# Designing an antibody Fv against a Paenibacillus ferredoxin

The target is a 2Fe-2S ferredoxin from Paenibacillus: MKEIELGPEERFTDLPAEVEVESQKYWILKNDELGSYRLVSRKCPHAGGLVEEESGELVCPLHDWEFDSHSGVCLNVPSKSLTAYTIIVKDGLLVAQM

The starting Fv, numbered sequentially along each chain: VH: QVQLQESGPGLVKPSETLSLTCTVSGFSVSNSRLHWVRQAPGKGLEWLGVISRGGITHYNTPFTSRLTISVDTSKNQFSLKLSSVTAADTAVYYCARSRETAFVHWGQGTLVTVSS VL: EIVLTQSPDFQSVTPKEKVTITCRASQSVYTTVHWYQQKPDQSPKLLIKHASTLQSGIPSRFSGSGSGTDFTLTINSLEAEDAATYYCQQTPGSIKTFGQGTKLEIK

Predicted structure:
Amino acid sequence: MKEIELGPEERFTDLPAEVEVESQKYWILKNDELGSYRLVSRKCPHAGGLVEEESGELVCPLHDWEFDSHSGVCLNVPSKSLTAYTIIVKDGLLVAQM
Amino acid sequence: QVQLQESGPGLVKPSETLSLTCTVSGFSVSNSRLHWVRQAPGKGLEWLGVISRGGITHYNTPFTSRLTISVDTSKNQFSLKLSSVTAADTAVYYCARSRETAFVHWGQGTLVTVSS
Amino acid sequence: EIVLTQSPDFQSVTPKEKVTITCRASQSVYTTVHWYQQKPDQSPKLLIKHASTLQSGIPSRFSGSGSGTDFTLTINSLEAEDAATYYCQQTPGSIKTFGQGTKLEIK
């Protein structure tokens, strides 16, 4: 497991927020009920389309696949999911555990 | 309070273009998954297509050459144009919004009759 | 295209009885089946999402079950206002499809 610093927690107040890690695009998501963060790949597992955010939902427009914003599981085809990583808060910084 | 309302001409001549508008409130058309569904008299529901963020559309196979779904973000509306209509296109037309793939919100429907 | 076949097409039912409607998909749709109620001259209304999750505001006498290809909508004690046509829907396919409908009437 490697840790990647994403930045100070106060930078990520408008969520979901896009970040780029090692030339790959991700969403930073927050579970408001638990107060926890997640890093979710924007790469759709079907055909590699770019996952967009729509009113708190995650959608790949290429083939109309939708994903649960907490688990990354495809709502259309639950055997598929977006790659997701845990984010911890460490000394006021968001850190992805990849 | 989410609302959708269809509007447009109730009568369209064969070979012409059927044009409908769905006016929405309680959410933004630019950030939603929006569908058109129709129902011929006495028949079941038929999905026509969807428009998503960024104007990306997907259409049911029989309609790919005739159907256009578009949004007007300034009016918070989305629309349907169906070209070259025949009597087989007579139906009640619904607009709908989906969440988690389920069609949670529906308009009241508008009957469009195709008749010469 | 994923075809949904409902059974029965029509059923006349006595109030307070249990009603079961089935929906069979031509290929696996996992648990991603939704159920709608449509009363005469009204738009469809979502009852059950993702096979078994009751939509907010829907009476608890409605329930759903199933996965894969076989799904069931149950009305556990029929009320007079439940006279309607019921549709199942699958959304795993890129083309969304509905079952042909099941019409319930009250005896």
């Amino acid at each position: 497991m490697k840790e990647i610093e994403l930045g100070p927690e106060e930078r990520f107040t408008d969520l979901p927020a896009e970040v780029e890690v090692e030339s790959q695009k991700y969403w930073i998501l927050k579970n408001d009920e638990l107060g926890s963060y997640r890093l979710v790949s924007r790469k759709c597992p079907h055909a590699g389309g770019l996952v967009e955010e729509e009113s708190g939902e995650l959608v790949c427009p290429l083939h109309d696949w939708e994903f649960d914003s907490h688990s990354g599981v495809c709502l259309n085809v639950p055997s598929k999911s977006l790659t997701a990583y845990t984010i911890i808060v460490k000394d006021g910084l968001l850190v992805a555990q990849m | 309070q989410v609302q959708l309302q269809e509007s447009g001409p109730g009568l369209v001549k064969p070979s012409e273009t059927l044009s409908l508008t769905c006016t929405v409130s309680g959410f933004s058309v630019s950030n939603s998954r929006l569908h058109w569904v129709r129902q011929a008299p006495g028949k079941g529901l038929e999905w026509l297509g969807v428009i998503s963020r960024g104007g990306i559309t997907h259409y049911n196979t029989p309609f790919t050459s005739r159907l256009t779904i578009s949004v007007d973000t300034s009016k918070n509306q989305f629309s349907l144009k169906l070209s070259s209509v025949t009597a087989a296109d007579t139906a009640v037309y619904y607009c709908a919004r989906s969440r988690e793939t389920a069609f949670v919100h529906w308009g009241q429907g508008t009957l469009v009759t195709v008749s010469s | 295209e994923i075809v949904l076949t409902q059974s029965p097409d029509f059923q006349s039912v006595t109030p307070k009885e249990k009603v079961t409607i089935t929906c069979r998909a031509s290929q696996s749709v996992y648990t991603t089946v939704h159920w709608y109620q449509q009363k005469p001259d009204q738009s469809p209304k979502l009852l059950i999402k993702h096979a078994s999750t009751l939509q907010s505001g829907i009476p608890s006498r409605f329930s759903g079950s199933g996965s894969g290809t076989d799904f069931t909508l149950t009305i556990n004690s029929l009320e007079a206002e439940d006279a309607a046509t019921y549709y199942c829907q699958q959304t795993p396919g890129s083309i969304k499809t509905f079952g042909q409908g099941t019409k319930l009437e009250i005896k």

All structures and outcomes here are computed predictions, plausible but untested by experiment.

## Heavy p.Ser32Asp / heavy p.His58Gln / light p.Lys96Asp

Heavy Ser32 grazes target Glu54 and Ser55, heavy His58 contacts target Pro61 and Leu62, and light Lys96 salt-bridges target Asp64. What do two aspartates and a glutamine do here?

The candidate ranks below the starting design, which remains the incumbent, and cannot be placed reliably. Repulsion between light Asp96 and target Asp64 may contribute.

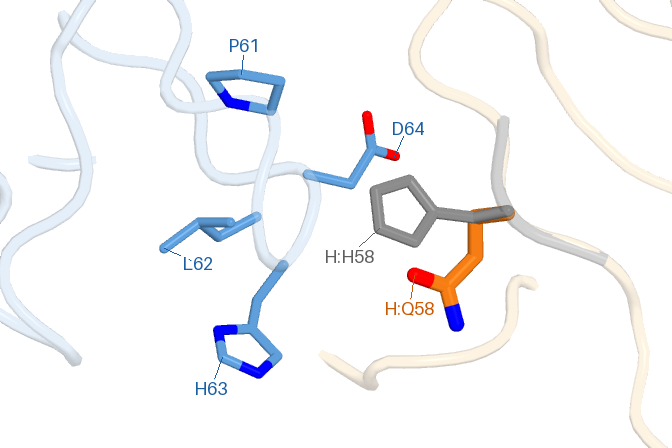
Heavy p.His58Gln, overlaid on the incumbent's pose, with the old side chain gray, the new orange, and target Pro61 to Asp64 blue. These views use one predicted model apiece and draw its polar contacts as dashes; the text follows the consensus of the predictions, so the two can differ.

## Heavy p.Ser52Tyr / heavy p.Arg99Leu / light p.Thr91Gln

Heavy Ser52 skims target Glu54 and Asp64, heavy Arg99 salt-bridges target Glu57, and light Thr91's backbone hydrogen-bonds to target Asn76. How do their replacements fare?

They score below the incumbent, with no dependable pose. Leucine cannot form the salt bridge, and tyrosine may crowd the interface.

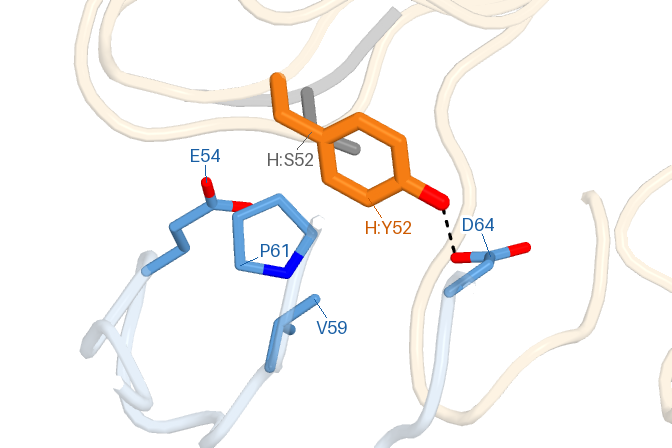
Heavy p.Ser52Tyr beside target Glu54, Val59, Pro61 and Asp64.

## Heavy p.Ile56Ser / light p.Pro92Asp / light p.Ser94Leu

What happens on replacing heavy Ile56, which rests on target Pro61, light Pro92, which meets target Asn76, and light Ser94, which brushes target His63?

The modelled interface deteriorates, and its geometry becomes uncertain. Lost nonpolar packing from isoleucine and proline is a possible cause.

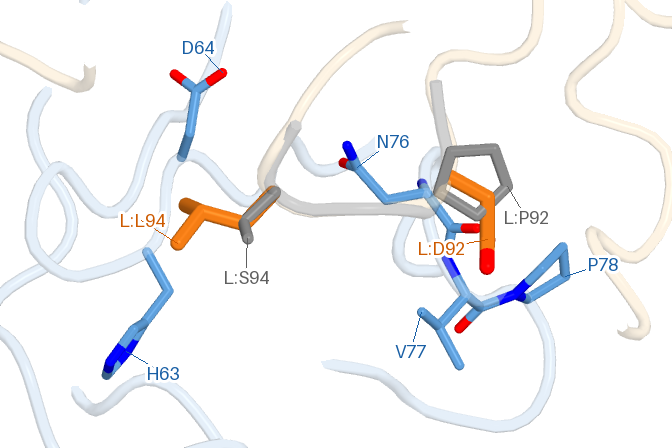
Light p.Pro92Asp / p.Ser94Leu, overlaid on the incumbent's pose, near target His63 and Asn76.

## Heavy p.Asn31Lys / p.Arg33Asn

Heavy Asn31 hydrogen-bonds to target Ser55, while heavy Arg33 pairs with target Asp64 and Glu66. What follows when the positive charge moves from position 33 to 31?

This candidate ranks lower and has no trustworthy pose. The lysine probably cannot reach the carboxylates that arginine serves.

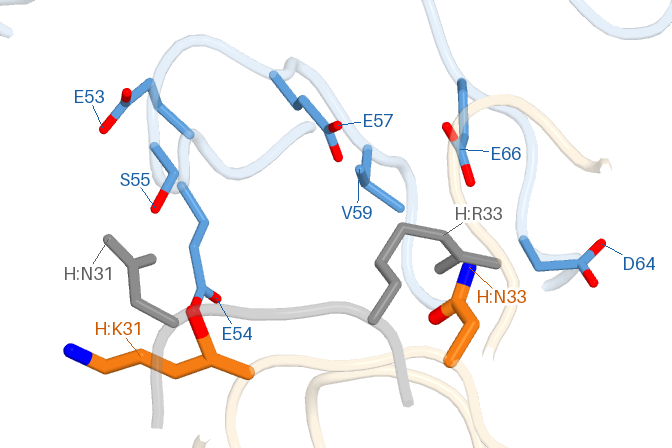
Heavy p.Asn31Lys / p.Arg33Asn with target Ser55, Asp64 and Glu66.

## Heavy p.His58Leu

Heavy His58 hydrogen-bonds to the backbone of target Pro61 and lies against target Leu62. How does nonpolar leucine compare?

The modelled interface improves, making this the incumbent. Leucine packs against target His63, and heavy Arg33 gains a salt bridge to target Glu54. Together these apparently outweigh the lost hydrogen bond.

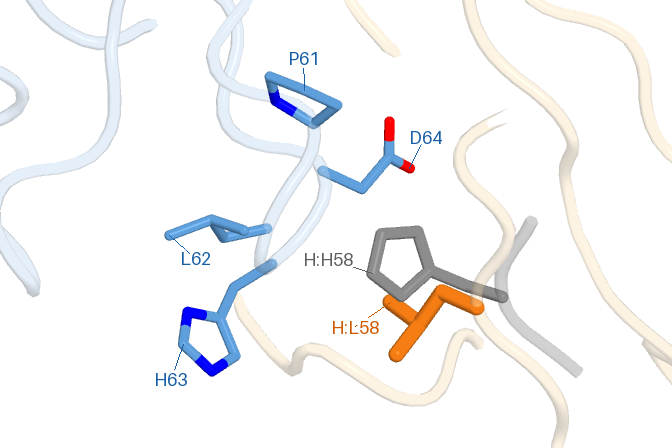
Heavy p.His58Leu beside target Pro61, Leu62 and His63.

## Light p.Tyr30Arg

Light Tyr30 lies against target Val77 and Pro78. What does arginine do in its place?

It scores far below the incumbent, leaving no reliable pose. This nonpolar patch seems to prefer an aromatic ring to a flexible, charged chain, however acidic the target is elsewhere.

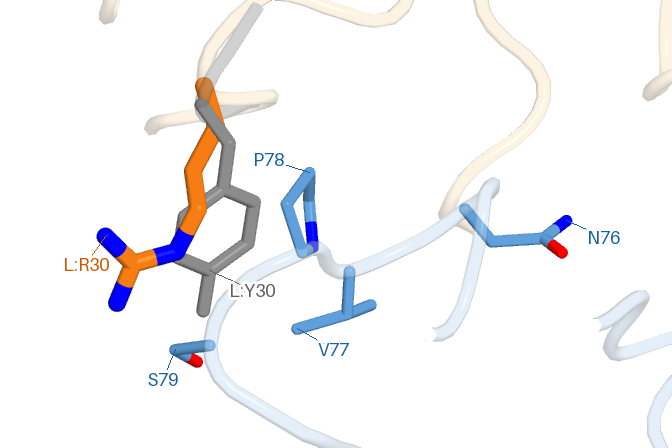
Light p.Tyr30Arg near target Val77 and Pro78.

## Heavy p.Ser32Phe / p.Arg53Lys / p.Gly54Ser

Heavy Ser32 grazes target Glu54, heavy Arg53 hydrogen-bonds to target Glu53 and Glu54, and heavy Gly54 has no steady partner. Where does this combination rank?

It ranks higher and becomes the incumbent. Phenylalanine packs against target Glu54, serine hydrogen-bonds to target Glu52, and lysine keeps the bond to target Glu53's backbone. Heavy Arg33 and light Pro92 gain backbone hydrogen bonds, while heavy Asn31 loses its side-chain ones. The added contacts may explain the gain, but no replacement can be credited alone.

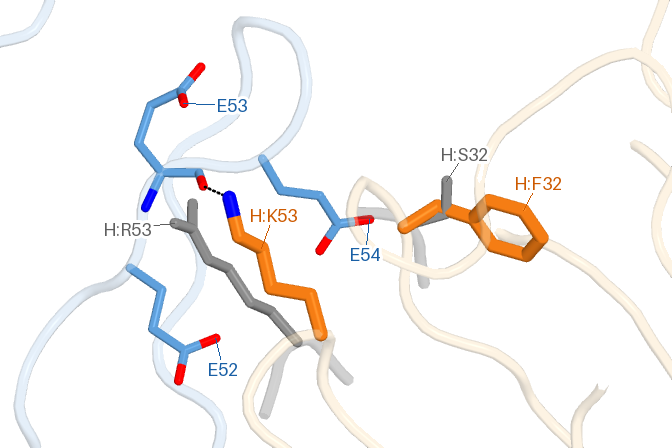
Heavy p.Ser32Phe / p.Arg53Lys with target Glu52, Glu53 and Glu54.

## Heavy p.Ser98Asp / light p.Ser94Thr

Heavy Ser98 just reaches target Glu57, and light Ser94 sits against target His63. What comes of replacing both serines?

The modelled interface deteriorates sharply, and no clear pose emerges. Aspartate may repel target Glu57, or threonine's extra methyl group may fit poorly.

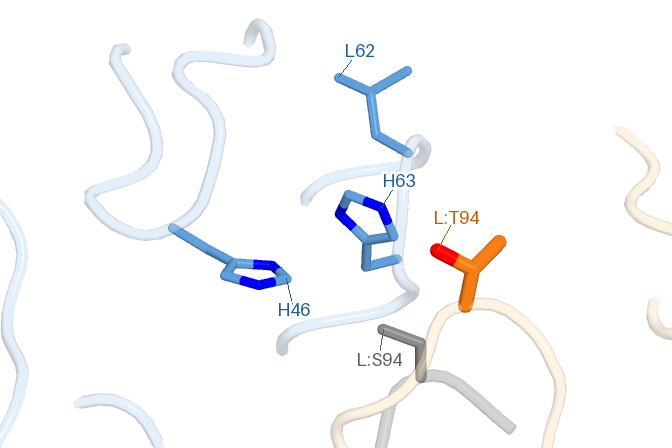
Light p.Ser94Thr near target His46, Leu62 and His63.

## Heavy p.Phe32Val / light p.Thr91Asn

Heavy Phe32 leans on target Glu54, and light Thr91 bonds to target Asn76 through its own backbone. How do valine and asparagine fare?

They score above the incumbent and are carried forward. Asparagine's side chain hydrogen-bonds to target Asn76, while valine only skims target Glu54. Heavy Lys53 and Arg97 gain salt bridges to target Glu53 and Glu54, respectively. Amide pairing and better charge matching plausibly repay the lost packing, though the replacements' shares are unknown.

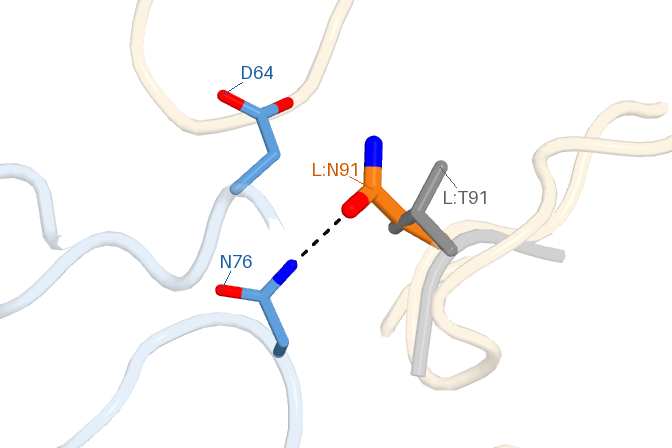
Light p.Thr91Asn with target Asp64 and Asn76.

## Heavy p.Val32His / heavy p.Thr101Lys / light p.His50Ile

Heavy Thr101 nestles against target Glu66 and Leu75, while heavy Val32 and light His50 brush target Glu54 and Leu75, respectively. What does replacing them bring?

The candidate ranks far lower. Lysine gains a salt bridge to target Asp64 but leaves target Leu75, histidine makes only glancing contact, and isoleucine finds no partner. Heavy Lys53 loses its salt bridge, and heavy Arg33 and Val50 lose packing. The new charge pair may cost more in surrounding contacts than it adds.

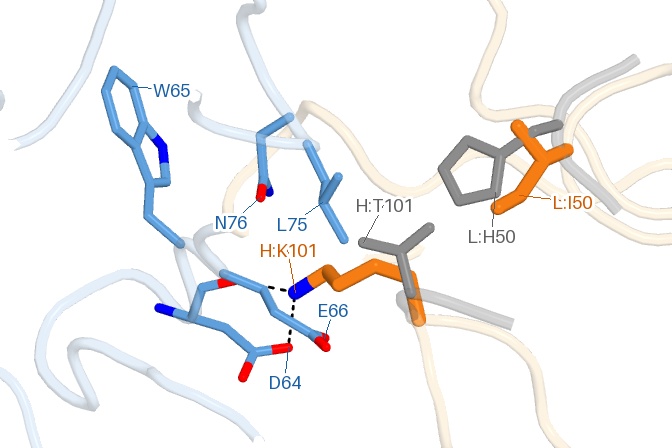
Heavy p.Thr101Lys / light p.His50Ile near target Asp64, Glu66 and Leu75.

## Heavy p.Phe27Val / p.Arg33Ser / p.Leu58His

Heavy Phe27 grazes target Ser55, heavy Arg33 now bridges target Glu54, Glu57, Asp64 and Glu66, and heavy Leu58 meets target His63. How does this trio of replacements compare?

The modelled interface deteriorates. Serine hydrogen-bonds only to target Glu54, valine stays marginal, and histidine contacts target Leu62 and His63. Salt bridges vanish at heavy positions 33, 53 and 97, a likely cause, although undoing the earlier leucine gain may also matter.

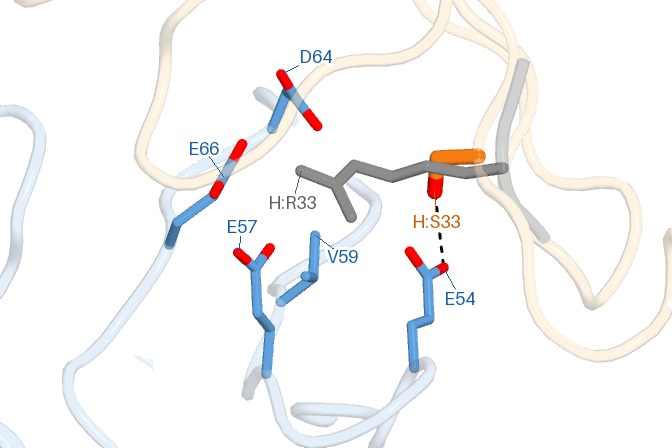
Heavy p.Arg33Ser among target Glu54, Glu57, Asp64 and Glu66.

## Heavy p.Ile56Tyr / p.Arg97Tyr / p.Arg99Lys

Heavy Ile56 rests on target Pro61. Heavy Arg97 and Arg99 both salt-bridge target Glu54, the latter also reaching target Glu57. What do tyrosines and a lysine achieve?

They score far below the incumbent. Heavy Tyr56 extends its packing to target Leu62, but heavy Tyr97 and Lys99 hardly engage the target. Lysine retains the charge without the bridges, suggesting that arginine's reach and broad guanidinium group matter.

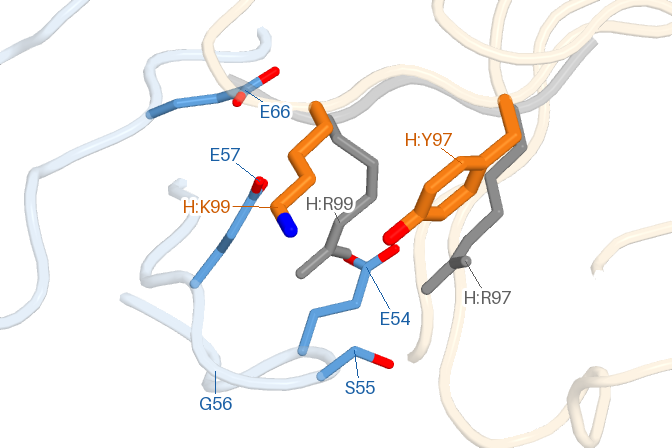
Heavy p.Arg97Tyr / p.Arg99Lys beside target Glu54, Ser55 and Glu57.

## Heavy p.Arg33Met / heavy p.Ser52Arg / light p.Thr32Tyr

Heavy Arg33 engages the target's acidic cluster, heavy Ser52 skims target Glu52 and Pro61, and light Thr32 hydrogen-bonds to the target backbone at Leu75 and Asn76. Where does this candidate land?

It ranks far lower, without a credible pose. Methionine cannot form salt bridges, and the bulky newcomers may not fit where small residues sit.

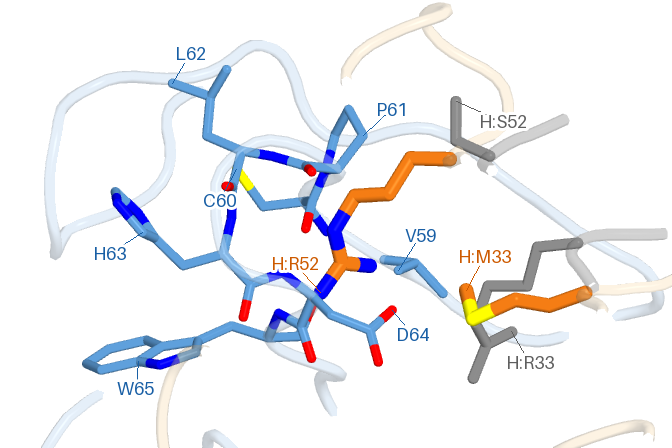
Heavy p.Arg33Met / p.Ser52Arg, overlaid on the incumbent's pose, near target Val59, Pro61 and Asp64.

## Light p.Thr32Gln

What if glutamine alone replaces light Thr32, the backbone partner of target Leu75 and Asn76?

The candidate ranks about level, so the incumbent stays. Glutamine keeps the hydrogen bond to target Leu75 and packs against both residues, but neither it nor light Asn91 now bonds to target Asn76. Added packing seems to offset lost hydrogen bonding.

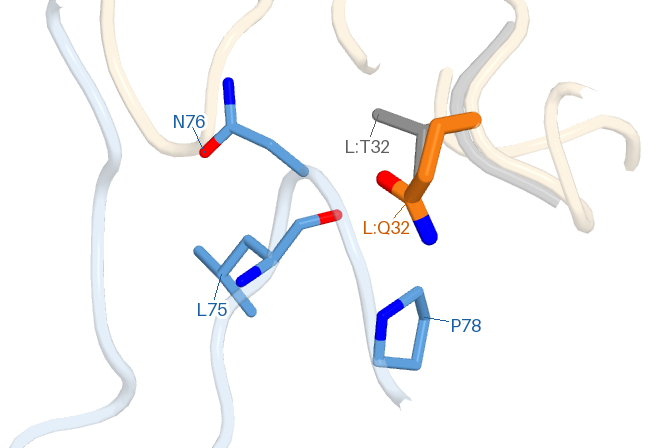
Light p.Thr32Gln with target Leu75, Asn76 and Pro78.

## Light p.Lys96Ser

Light Lys96 lies against target Asp64 and forms a salt bridge with it. How does a short, neutral serine compare?

It scores below the incumbent. Serine makes no lasting contact, and heavy Val50 also loses touch with target Asp64. A new backbone hydrogen bond between light Ser94 and target His63 apparently cannot make up for the charge pair.

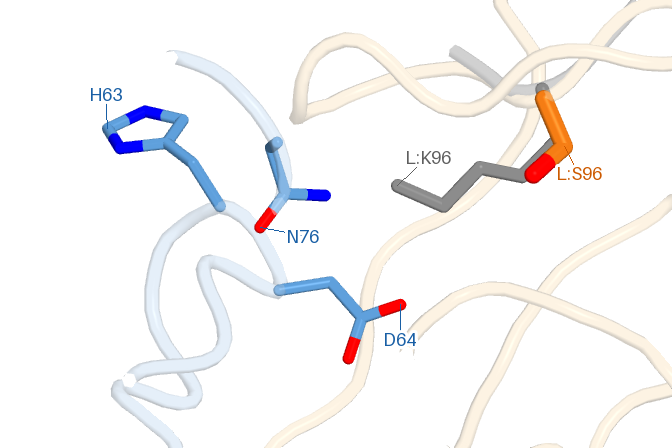
Light p.Lys96Ser near target His63, Asp64 and Asn76.

## Heavy p.Arg33Ser / heavy p.Lys53Phe / light p.Thr32Val

Heavy Arg33 spans the target's acidic cluster, heavy Lys53 pairs with target Glu53, and light Thr32 bonds to the target backbone. What results from replacing them together?

The modelled interface deteriorates greatly. Serine hydrogen-bonds to target Glu54, phenylalanine rests on target Glu52 and Glu54, and valine meets target Asn76 and Pro78. These contacts probably substitute poorly for the lost salt bridges, including those from heavy Arg97 and Arg99 to target Glu54.

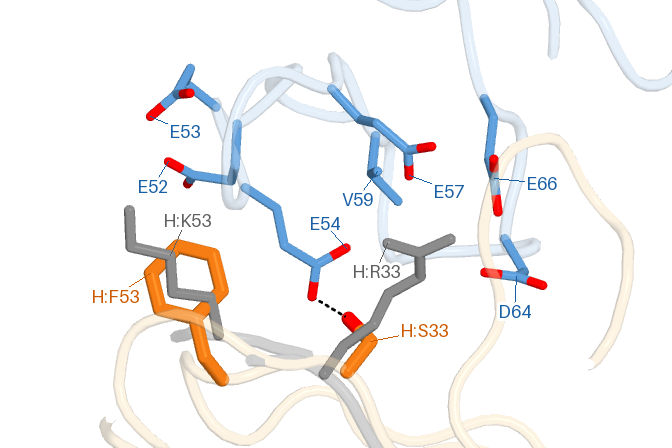
Heavy p.Arg33Ser / p.Lys53Phe with target Glu52, Glu53, Glu54, Asp64 and Glu66.

## What the target wants from a binder

The best design overall is: VH: QVQLQESGPGLVKPSETLSLTCTVSGFSVSNVRLHWVRQAPGKGLEWLGVISKSGITLYNTPFTSRLTISVDTSKNQFSLKLSSVTAADTAVYYCARSRETAFVHWGQGTLVTVSS VL: EIVLTQSPDFQSVTPKEKVTITCRASQSVYTTVHWYQQKPDQSPKLLIKHASTLQSGIPSRFSGSGSGTDFTLTINSLEAEDAATYYCQQNPGSIKTFGQGTKLEIK

It carries heavy p.Ser32Val / p.Arg53Lys / p.Gly54Ser / p.His58Leu and light p.Thr91Asn. It ranks far higher than the start, with moderate confidence in its predicted interface.

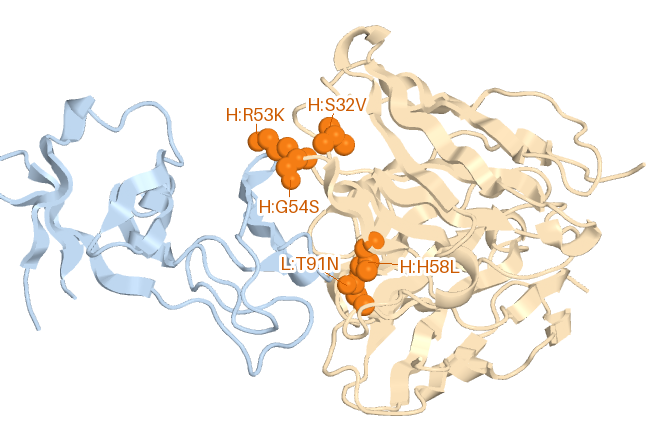
The final complex, with the target pale blue, the binder pale orange and side chains that differ from the start as orange spheres.

The predictions favor well-placed positive charges: arginines at heavy 33, 97 and 99 facing the cluster of target Glu54, Glu57, Asp64 and Glu66, heavy Lys53 beside target Glu53, and light Lys96 on target Asp64. Of these, only light Lys96 is tested alone.

Around them, the predictions favor aromatic light Tyr30 on target Val77 and Pro78, aliphatic heavy Ile56 and Leu58 on target Pro61 and His63, and compact heavy Thr101 against target Leu75. Neutral hydrogen-bonding side chains appear to suit heavy 54, light 91 and light 32, where threonine and glutamine perform similarly.

They argue against removing the salt-bridging residues, putting arginine on the nonpolar patch and, judging from combined replacements, adding acids beside the target's carboxylates.